The target was an acyl-CoA dehydrogenase family protein from Alistipes shahii, and the sequence used may be only one domain of it.

Target sequence: MYEGTSQLQVVAAINAVTKGTFLEQIKTYEAADYAPEMCAVKSKLTDLRVRFEEMVARVETLEKERSGYKDFHARRLVETAGHIIITYLLARQAGESAEYIDSARIYCKLAESKVAEAYNYLMHSDVEDVDLFKKVGQEETIG

The binder was a 63-residue minibinder with three helices.

Starting sequence: MTEEFLKKLAKIAKEEIKKAPGDKKKELIALFVNAFKTMLEYGGNNPRYQKVLEEFEEELEKQ

Predicted starting complex, target first:
């Protein structure tokens, strides 16, 4: 069952987030050269990397106040890194094949939207939210 | 977004995973699987996209 496998993969991936593995990979992509058509995409990717760094920093800070805060946001952090990395890979392919230029631009808009959603939620959350979500889940009011 | 695009992206991701050092492979697999699941949700419940994701995961579990 893929759902059980997905849980194990999220656990492995969140460890990579806290070790800095994904940020290191993102910075490697950021240091590379891209085709001129990717200038706007590269600019937006740099902004997304800054947001990712801010999200990681907040999680690490609040984890010290409340154990489990990192796990509460694990999927948001992993997905943010993934969207950034995928956009970089498409931007790299756009330099080799022009058919990827529009693909990179379209995916970049998806990445911006999804990262904005995760960023805004995470940056407005705090340690009490972990306990609040446990309480609501135990009462089964969400369905 | 088309089935062909998802297949091309999966191929690109597999190549990136193959290039990664062994300790990074597992982390990159998890990253790409989660990103593809998000893309699937964004694109609706298209069964052809679900099949591409399932094939991607199966191929990676063999590695």
């Amino acid at each position: 069952m893929y759902e059980g496998t997905s849980q194990l993969q999220v656990v492995a991936a969140i460890n990579a987030v806290t070790k800095g593995t994904f940020l290191e990979q993102i910075k490697t992509y950021e240091a590379a050269d891209y085709a001129p058509e990717m200038c706007a995409v590269k600019s937006k990717l740099t902004d997304l990397r800054v947001r990712f760094e801010e999200m990681v920093a907040r999680v690490e800070t609040l984890e010290k106040e409340r154990s489990g805060y990192k796990d509460f946001h694990a999927r948001r952090l992993v997905e943010t890194a993934g969207h950034i990395i995928i956009t970089y890979l498409l931007a790299r392919q756009a330099g080799e094949s022009a058919e990827y230029i529009d693909s990179a631009r379209i995916y970049c808009k998806l990445a911006e939207s999804k990262v904005a959603e995760a960023y805004n939620y995470l940056m407005h959350s705090d340690v009490e939210d972990v306990d609040l979500f446990k309480k609501v889940g135990q009462e089964e009011t969400i369905g | 977004m088309t089935e062909e695009f998802l297949k091309k992206l999966a191929k690109i991701a597999k190549e990136e995973i193959k290039k990664a050092p062994g300790d990074k492979k597992k982390e990159l697999i998890a990253l790409f699987v989660n990103a593809f699941k998000t893309m699937l949700e964004y694109g609706g419940n298209n069964p052809r996209y679900q099949k591409v994701l399932e094939e991607f995961e199966e191929e990676l579990e063999k590695q």

The site was mostly helical. It included the target's nonpolar Phe22, Val78, Ile85, Ile86, Leu89 and Leu90, along with polar residues such as Gln25, Glu79, Gln93 and Ser103. The binder approached it with helices 1 and 2.

All structures and binding effects here came from calculation rather than experiment. Each design was compared with the baseline, the best design up to that point.

## Design 1: positions 32, 37 and 54

With Phe32 to Trp and Lys37 to Thr in helix 2, plus Glu54 to Lys in helix 3, the binder was predicted to bind worse. Phe32 had rested against the target's Ile85, Ile86 and Leu89, and the larger Trp lost Ile86. Thr37 gave up the lysine's hydrogen bond to target Ser6, while position 54 stayed off the interface. The whole binder also shifted, and no single edit could be blamed.

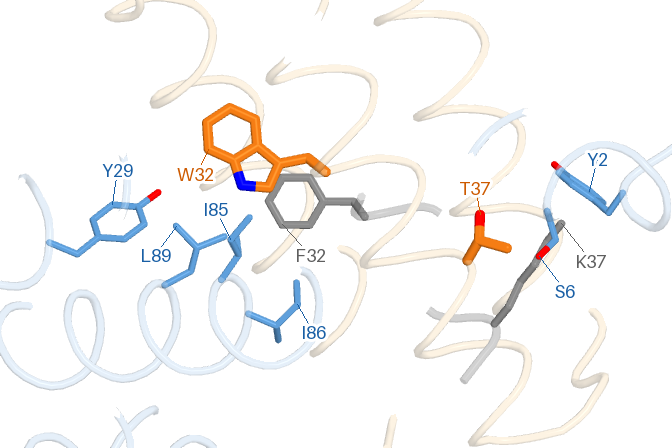
Phe32 to Trp and Lys37 to Thr near target Ser6, Ile85, Ile86 and Leu89, with old side chains gray, new ones orange and target residues blue. Here and below, any dashes link polar atoms that lie close in one sampled model; a bond that most other predictions lack is treated as absent in the text.

## Design 2: position 38

Thr38 to Asn, in helix 2, left predicted binding about the same. Thr had hydrogen-bonded to the target's Glu79 and touched His83, whereas Asn only lay against Glu79. That hydrogen bond appeared dispensable, and the baseline kept Thr.

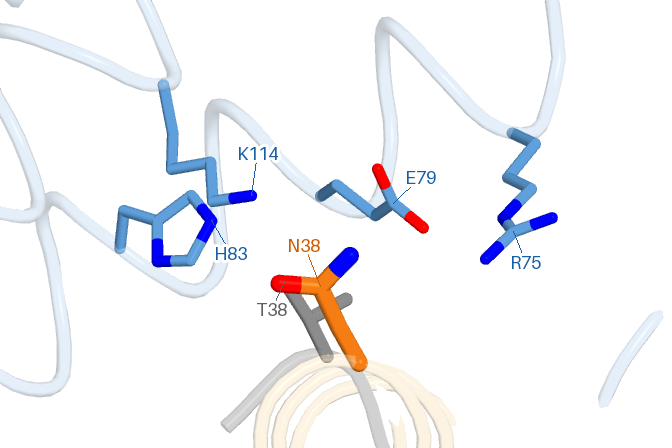
Thr38 to Asn, with target Arg75, Glu79, His83 and Lys114.

## Design 3: position 31

Leu31 to Tyr, in the middle of helix 2, was disfavored by the calculation. Leu had nestled among the target's Phe22, Ala81, Gly82 and Ile85. The Tyr design could not be placed reliably, so its contacts were uncertain, though a long, rigid ring may have fitted this nonpolar hollow poorly.

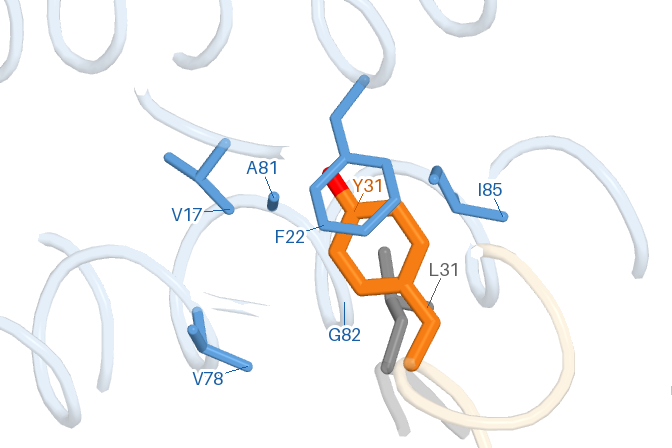
Leu31 to Tyr, with target Phe22, Ala81, Gly82 and Ile85.

## Design 4: position 61

Changing Glu61 to Tyr, near the end of helix 3, made no real difference to predicted binding. Glu had no lasting contact with the target, while Tyr reached its Thr5 and hydrogen-bonded to its Gln9. These peripheral contacts seemed to add little, and the edit was not kept.

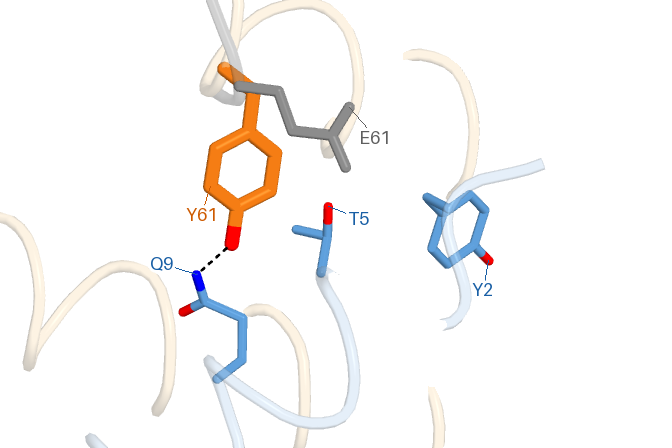
Glu61 to Tyr, with target Tyr2, Thr5 and Gln9.

## Design 5: positions 31, 33 and 58

Leu31 to Ile and Val33 to Ile in helix 2, together with Glu58 to Lys in helix 3, gave weaker predicted binding. Ile31 held the target's Phe22 but lost Ala81, Gly82 and Ile85. Ile33 pressed more closely on target Gln9, and Lys58 grazed target Tyr2. Because Ile branches nearer the backbone than Leu, it may have filled the hollow less well, although the combined edits left the cause open.

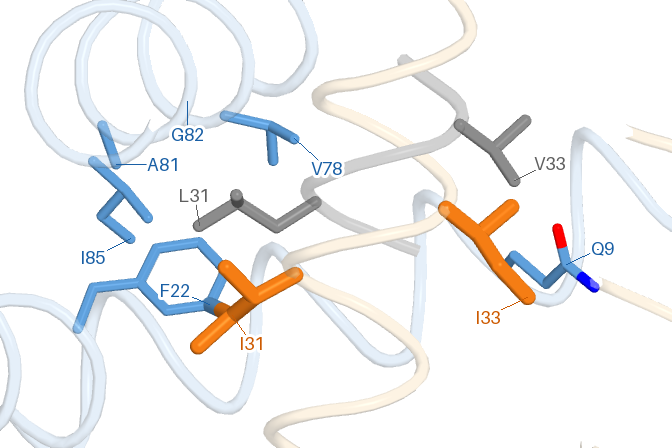
Leu31 to Ile and Val33 to Ile, with target Gln9, Phe22, Ala81, Gly82 and Ile85.

## Design 6: positions 26, 32 and 57

This design combined Lys26 to Leu and Phe32 to Met in helix 2 with Glu57 to Asn in helix 3, and it was predicted to bind worse. Met32 retained the target's Ile86 but no longer covered Ile85 or Leu89. Leu26 gained only a faint touch on target Ala12, and position 57 lost one on target Gln9. Removing the broad ring was a plausible cause, but it was not tested alone here.

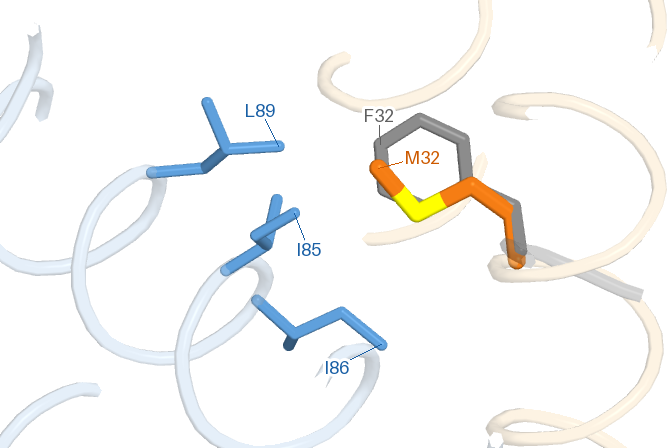
Phe32 to Met, with target Ile85, Ile86 and Leu89.

## Design 7: position 5

Phe5 to Gln, early in helix 1, was favored by the calculation. Phe had leaned on the target's Leu90 and Ser103. Gln hydrogen-bonded to the target's Gln93 and Ser103 and lay against Tyr100, while the binder's Leu9 gained contact with target Leu89 and Gln93. An amide can both donate and accept hydrogen bonds, which probably suited this partly polar patch. Gln5 entered the baseline.

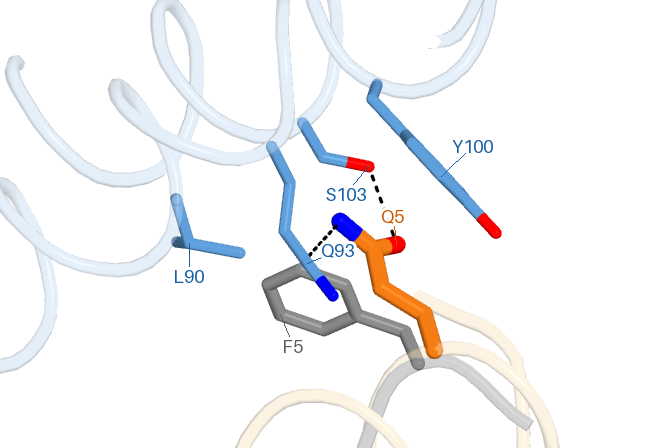
Phe5 to Gln, with the old binder laid onto the new pose beside target Leu90, Gln93, Tyr100 and Ser103.

## Design 8: position 31

Leu31 to Tyr was tried on the Gln5 baseline, and predicted binding was weaker. Leu had contacted the target's Phe22, Gln25, Ala81 and Ile85. Tyr kept Phe22 and Ile85, reached Ala16 and Val17, and hydrogen-bonded to the backbone of Ala16 and Phe22. The contacts alone did not explain the loss, though crowding or the cost of burying a hydroxyl could have outweighed the new bonds.

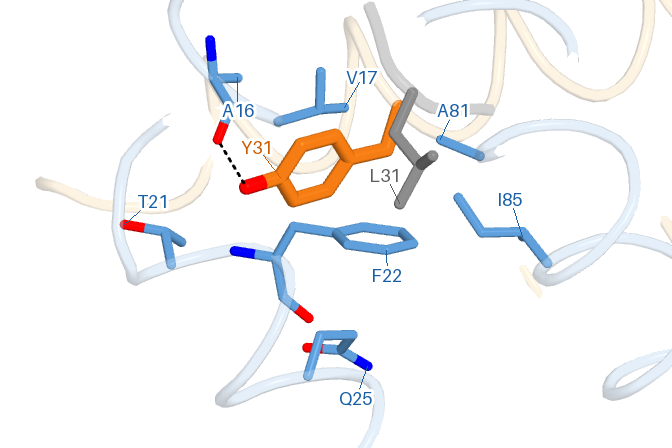
Leu31 to Tyr, with target Ala16, Val17, Phe22 and Ile85.

## Design 9: position 34

With Asn34 to Met, in helix 2, the binder was predicted to bind better. Both side chains rested on the target's Val78, but flexible, nonpolar Met was probably a better match for it than an amide that must shed water. Nearby, the binder's Leu31 traded target Gln25 for Ala16 and Thr21. Met34 was carried forward.

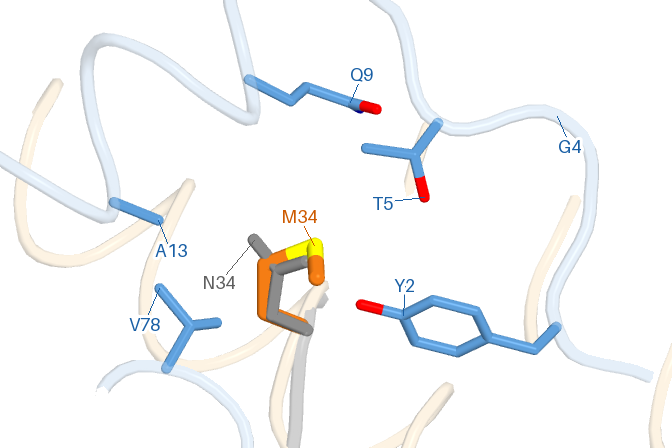
Asn34 to Met, with target Gln9, Ala13 and Val78.

## Design 10: position 31

The calculation disfavored Leu31 to Thr. In the baseline, Leu sat against the target's Ala16, Thr21, Phe22 and Ile85, whereas Thr only brushed Ala13, Ala16, Val17, Phe22 and Ile85. Shorter and more polar, it likely left the hollow underfilled.

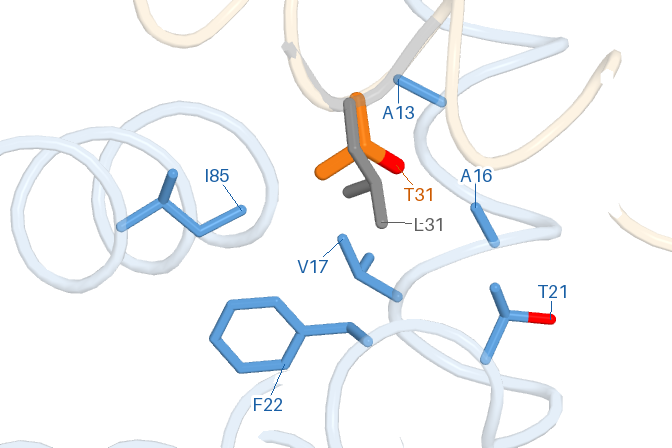
Leu31 to Thr, with target Ala16, Thr21, Phe22 and Ile85.

## Design 11: position 9

Predicted binding was essentially unchanged by Leu9 to Val, in helix 1. Val lost the target's Gln93 but still met Leu89 and Leu90, and the binder's Gln5 gained contact with Leu90. A smaller nonpolar side chain seemed sufficient here, though the baseline retained Leu.

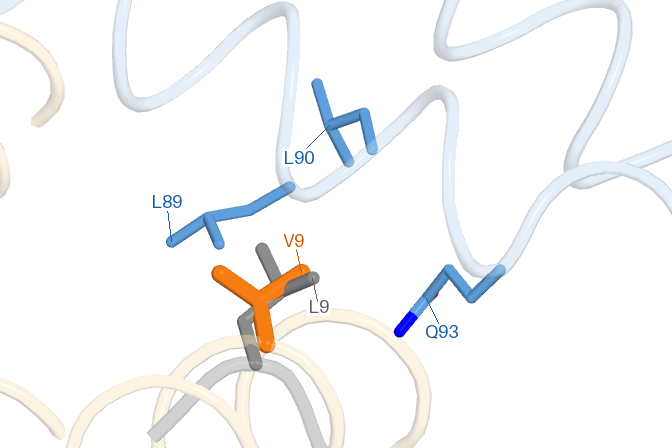
Leu9 to Val, with target Leu89, Leu90 and Gln93.

## Design 12: position 31

Leu31 to Ala was predicted to bind far worse. The lone methyl group reached the target's Phe22 but lost Ala16, Thr21 and Ile85. Ala is nonpolar and readily forms helices, so missing volume was the likely problem. Together with the Tyr and Thr results, this suggested a hollow that selected closely for size and shape.

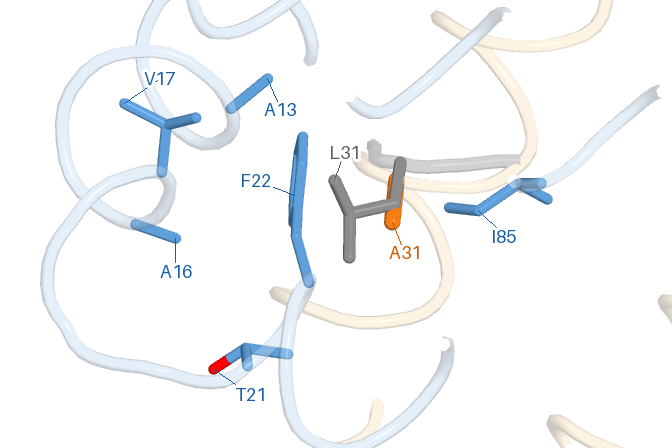
Leu31 to Ala, with target Ala16, Thr21, Phe22 and Ile85.

## Design 13: position 27

After Glu27 to Ile, early in helix 2, predicted binding was much weaker. Both residues lay against the target's Ala16 and Thr21, but only Glu could hydrogen-bond to Thr21. Contacts also rearranged along helix 1, where the binder's Gln5 lost its hydrogen bond to target Gln93. Position 27 appeared to need a polar partner for Thr21, although that bond may not explain the whole drop.

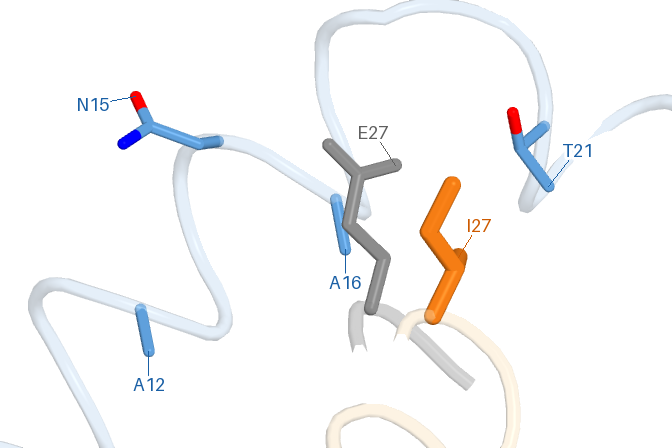
Glu27 to Ile, with target Ala12, Asn15, Ala16 and Thr21.

## Design 14: position 42

Tyr42 to Ala, at the far end of helix 2, made predicted binding stronger. Tyr had hydrogen-bonded to the target's Glu79 and pressed on His83 and Lys114, while Ala only skimmed His83, Leu110 and Lys114. The lost contacts did not account for a gain, but the ring may have been crowded or kept water from these charged groups. Ala42 joined the baseline.

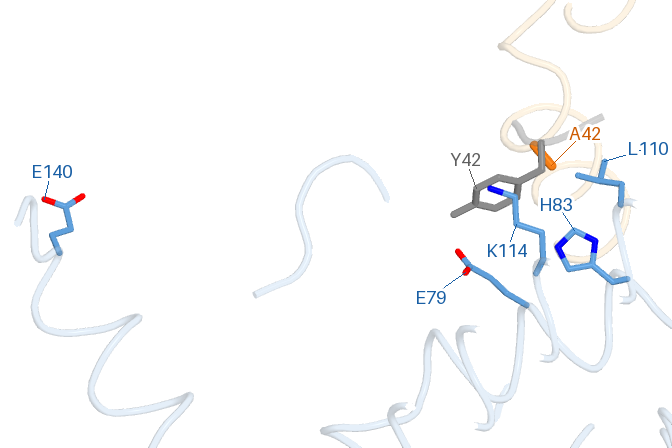
Tyr42 to Ala, with target Glu79, His83, Leu110 and Lys114.

## Design 15: positions 12, 38 and 41

Ile12 to Val in helix 1, with Thr38 to Ser and Glu41 to Arg in helix 2, was favored by the calculation. Glu41 had placed a negative charge near the target's Glu79, and Arg formed a salt bridge with it instead, despite lying close to target Arg75. Ser38 kept target Glu79 but lost His83, and Val12 loosened the contact with target Gln93. The charge reversal was an appealing explanation, but it was never isolated. All three edits were carried forward.

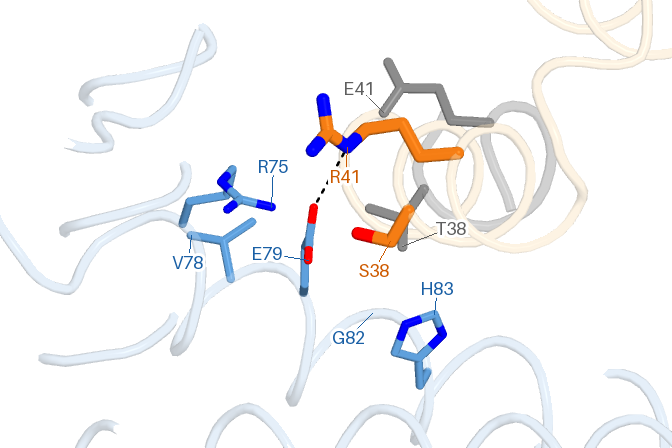
Glu41 to Arg and Thr38 to Ser, with target Arg75, Glu79 and His83.

## Design 16: position 37

Lys37 to Leu, in helix 2, was predicted to bind about as well as the baseline. Lys had lain along the target's Tyr2 and Thr5 and hydrogen-bonded to Thr5, while Leu only grazed Tyr2. Either this loop contributed little or new contacts compensated, such as the binder's Met34 on target Val10. Lys37 stayed.

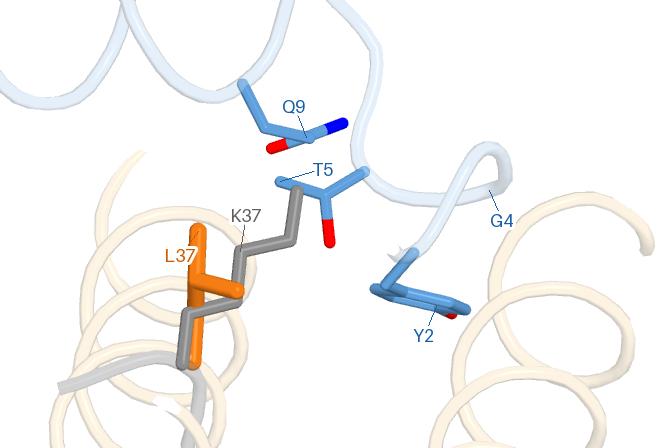
Lys37 to Leu, with target Tyr2, Gly4, Thr5 and Gln9.

## Design 17: position 32

The calculation strongly disfavored Phe32 to Leu. Phe had covered the target's Ile85 and Leu89, but Leu made only glancing contact with these and Ile86. Being nonpolar was apparently not enough, and the ring's size and flat shape probably mattered. That reading also fitted the earlier designs containing Trp32 or Met32.

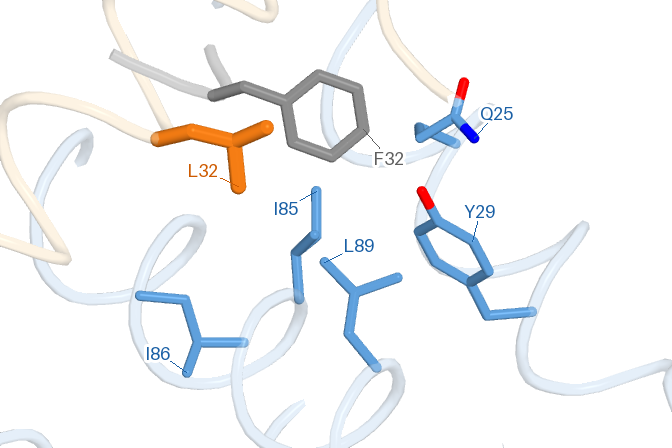
Phe32 to Leu, with target Ile85, Ile86 and Leu89.

## Design 18: position 15

Glu15 to Lys, in helix 1, had no appreciable effect on predicted binding. Neither side chain made lasting contact with the target, so the reversed charge presumably had no partner to attract or repel. The baseline was unchanged.

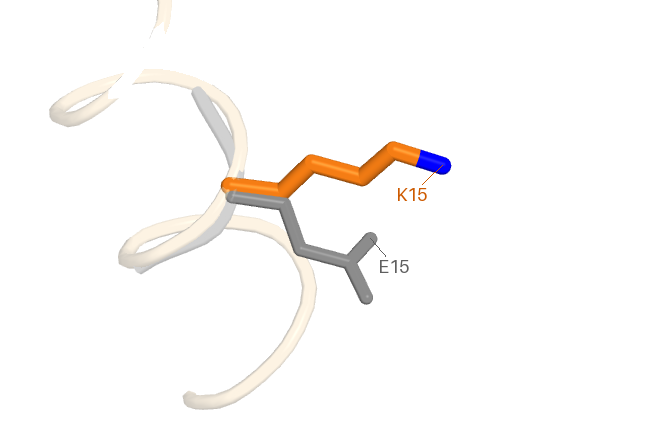
Glu15 to Lys, with no target residue near enough to be drawn.

## What the target favored

The best design overall was design 15, which carried Phe5 to Gln, Ile12 to Val, Asn34 to Met, Thr38 to Ser, Glu41 to Arg and Tyr42 to Ala. It was predicted to bind far better than the starting binder, and its interface was modelled with confidence.

Final sequence: MTEEQLKKLAKVAKEEIKKAPGDKKKELIALFVMAFKSMLRAGGNNPRYQKVLEEFEEELEKQ

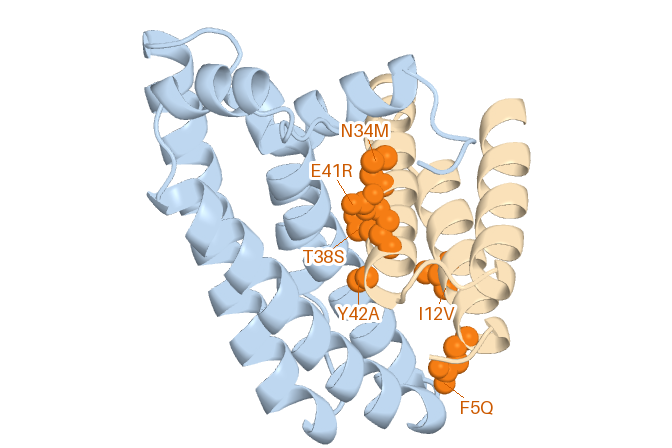
The final complex, with the target pale blue, the binder pale orange and the side chains that differ from the start as orange spheres.

The predictions favored an interface anchored on helix 2, with the binder's Leu31 filling the hollow by target Phe22 and its Phe32 covering target Ile85 and Leu89. Nonpolar Met34 was preferred to Asn against target Val78. Beside this core, the calculation favored polar side chains with matching partners: Glu27 for target Thr21, and Gln5 for target Ser103 and, in the final model, the backbone of Glu99.

At the end of helix 2, the predictions preferred a small residue at position 42. They were also consistent with a positive charge at 41 facing target Glu79, though that was only tested alongside other edits. Binder positions 9, 15, 37, 38 and 61 tolerated the single substitutions tried.

The changes to avoid, according to the predictions, were enlarging or shrinking Leu31, replacing the ring of Phe32, and making position 27 nonpolar. Extra contacts alone did not ensure stronger predicted binding, which seemed to depend more on matching each side chain's shape and polarity to the patch it faced.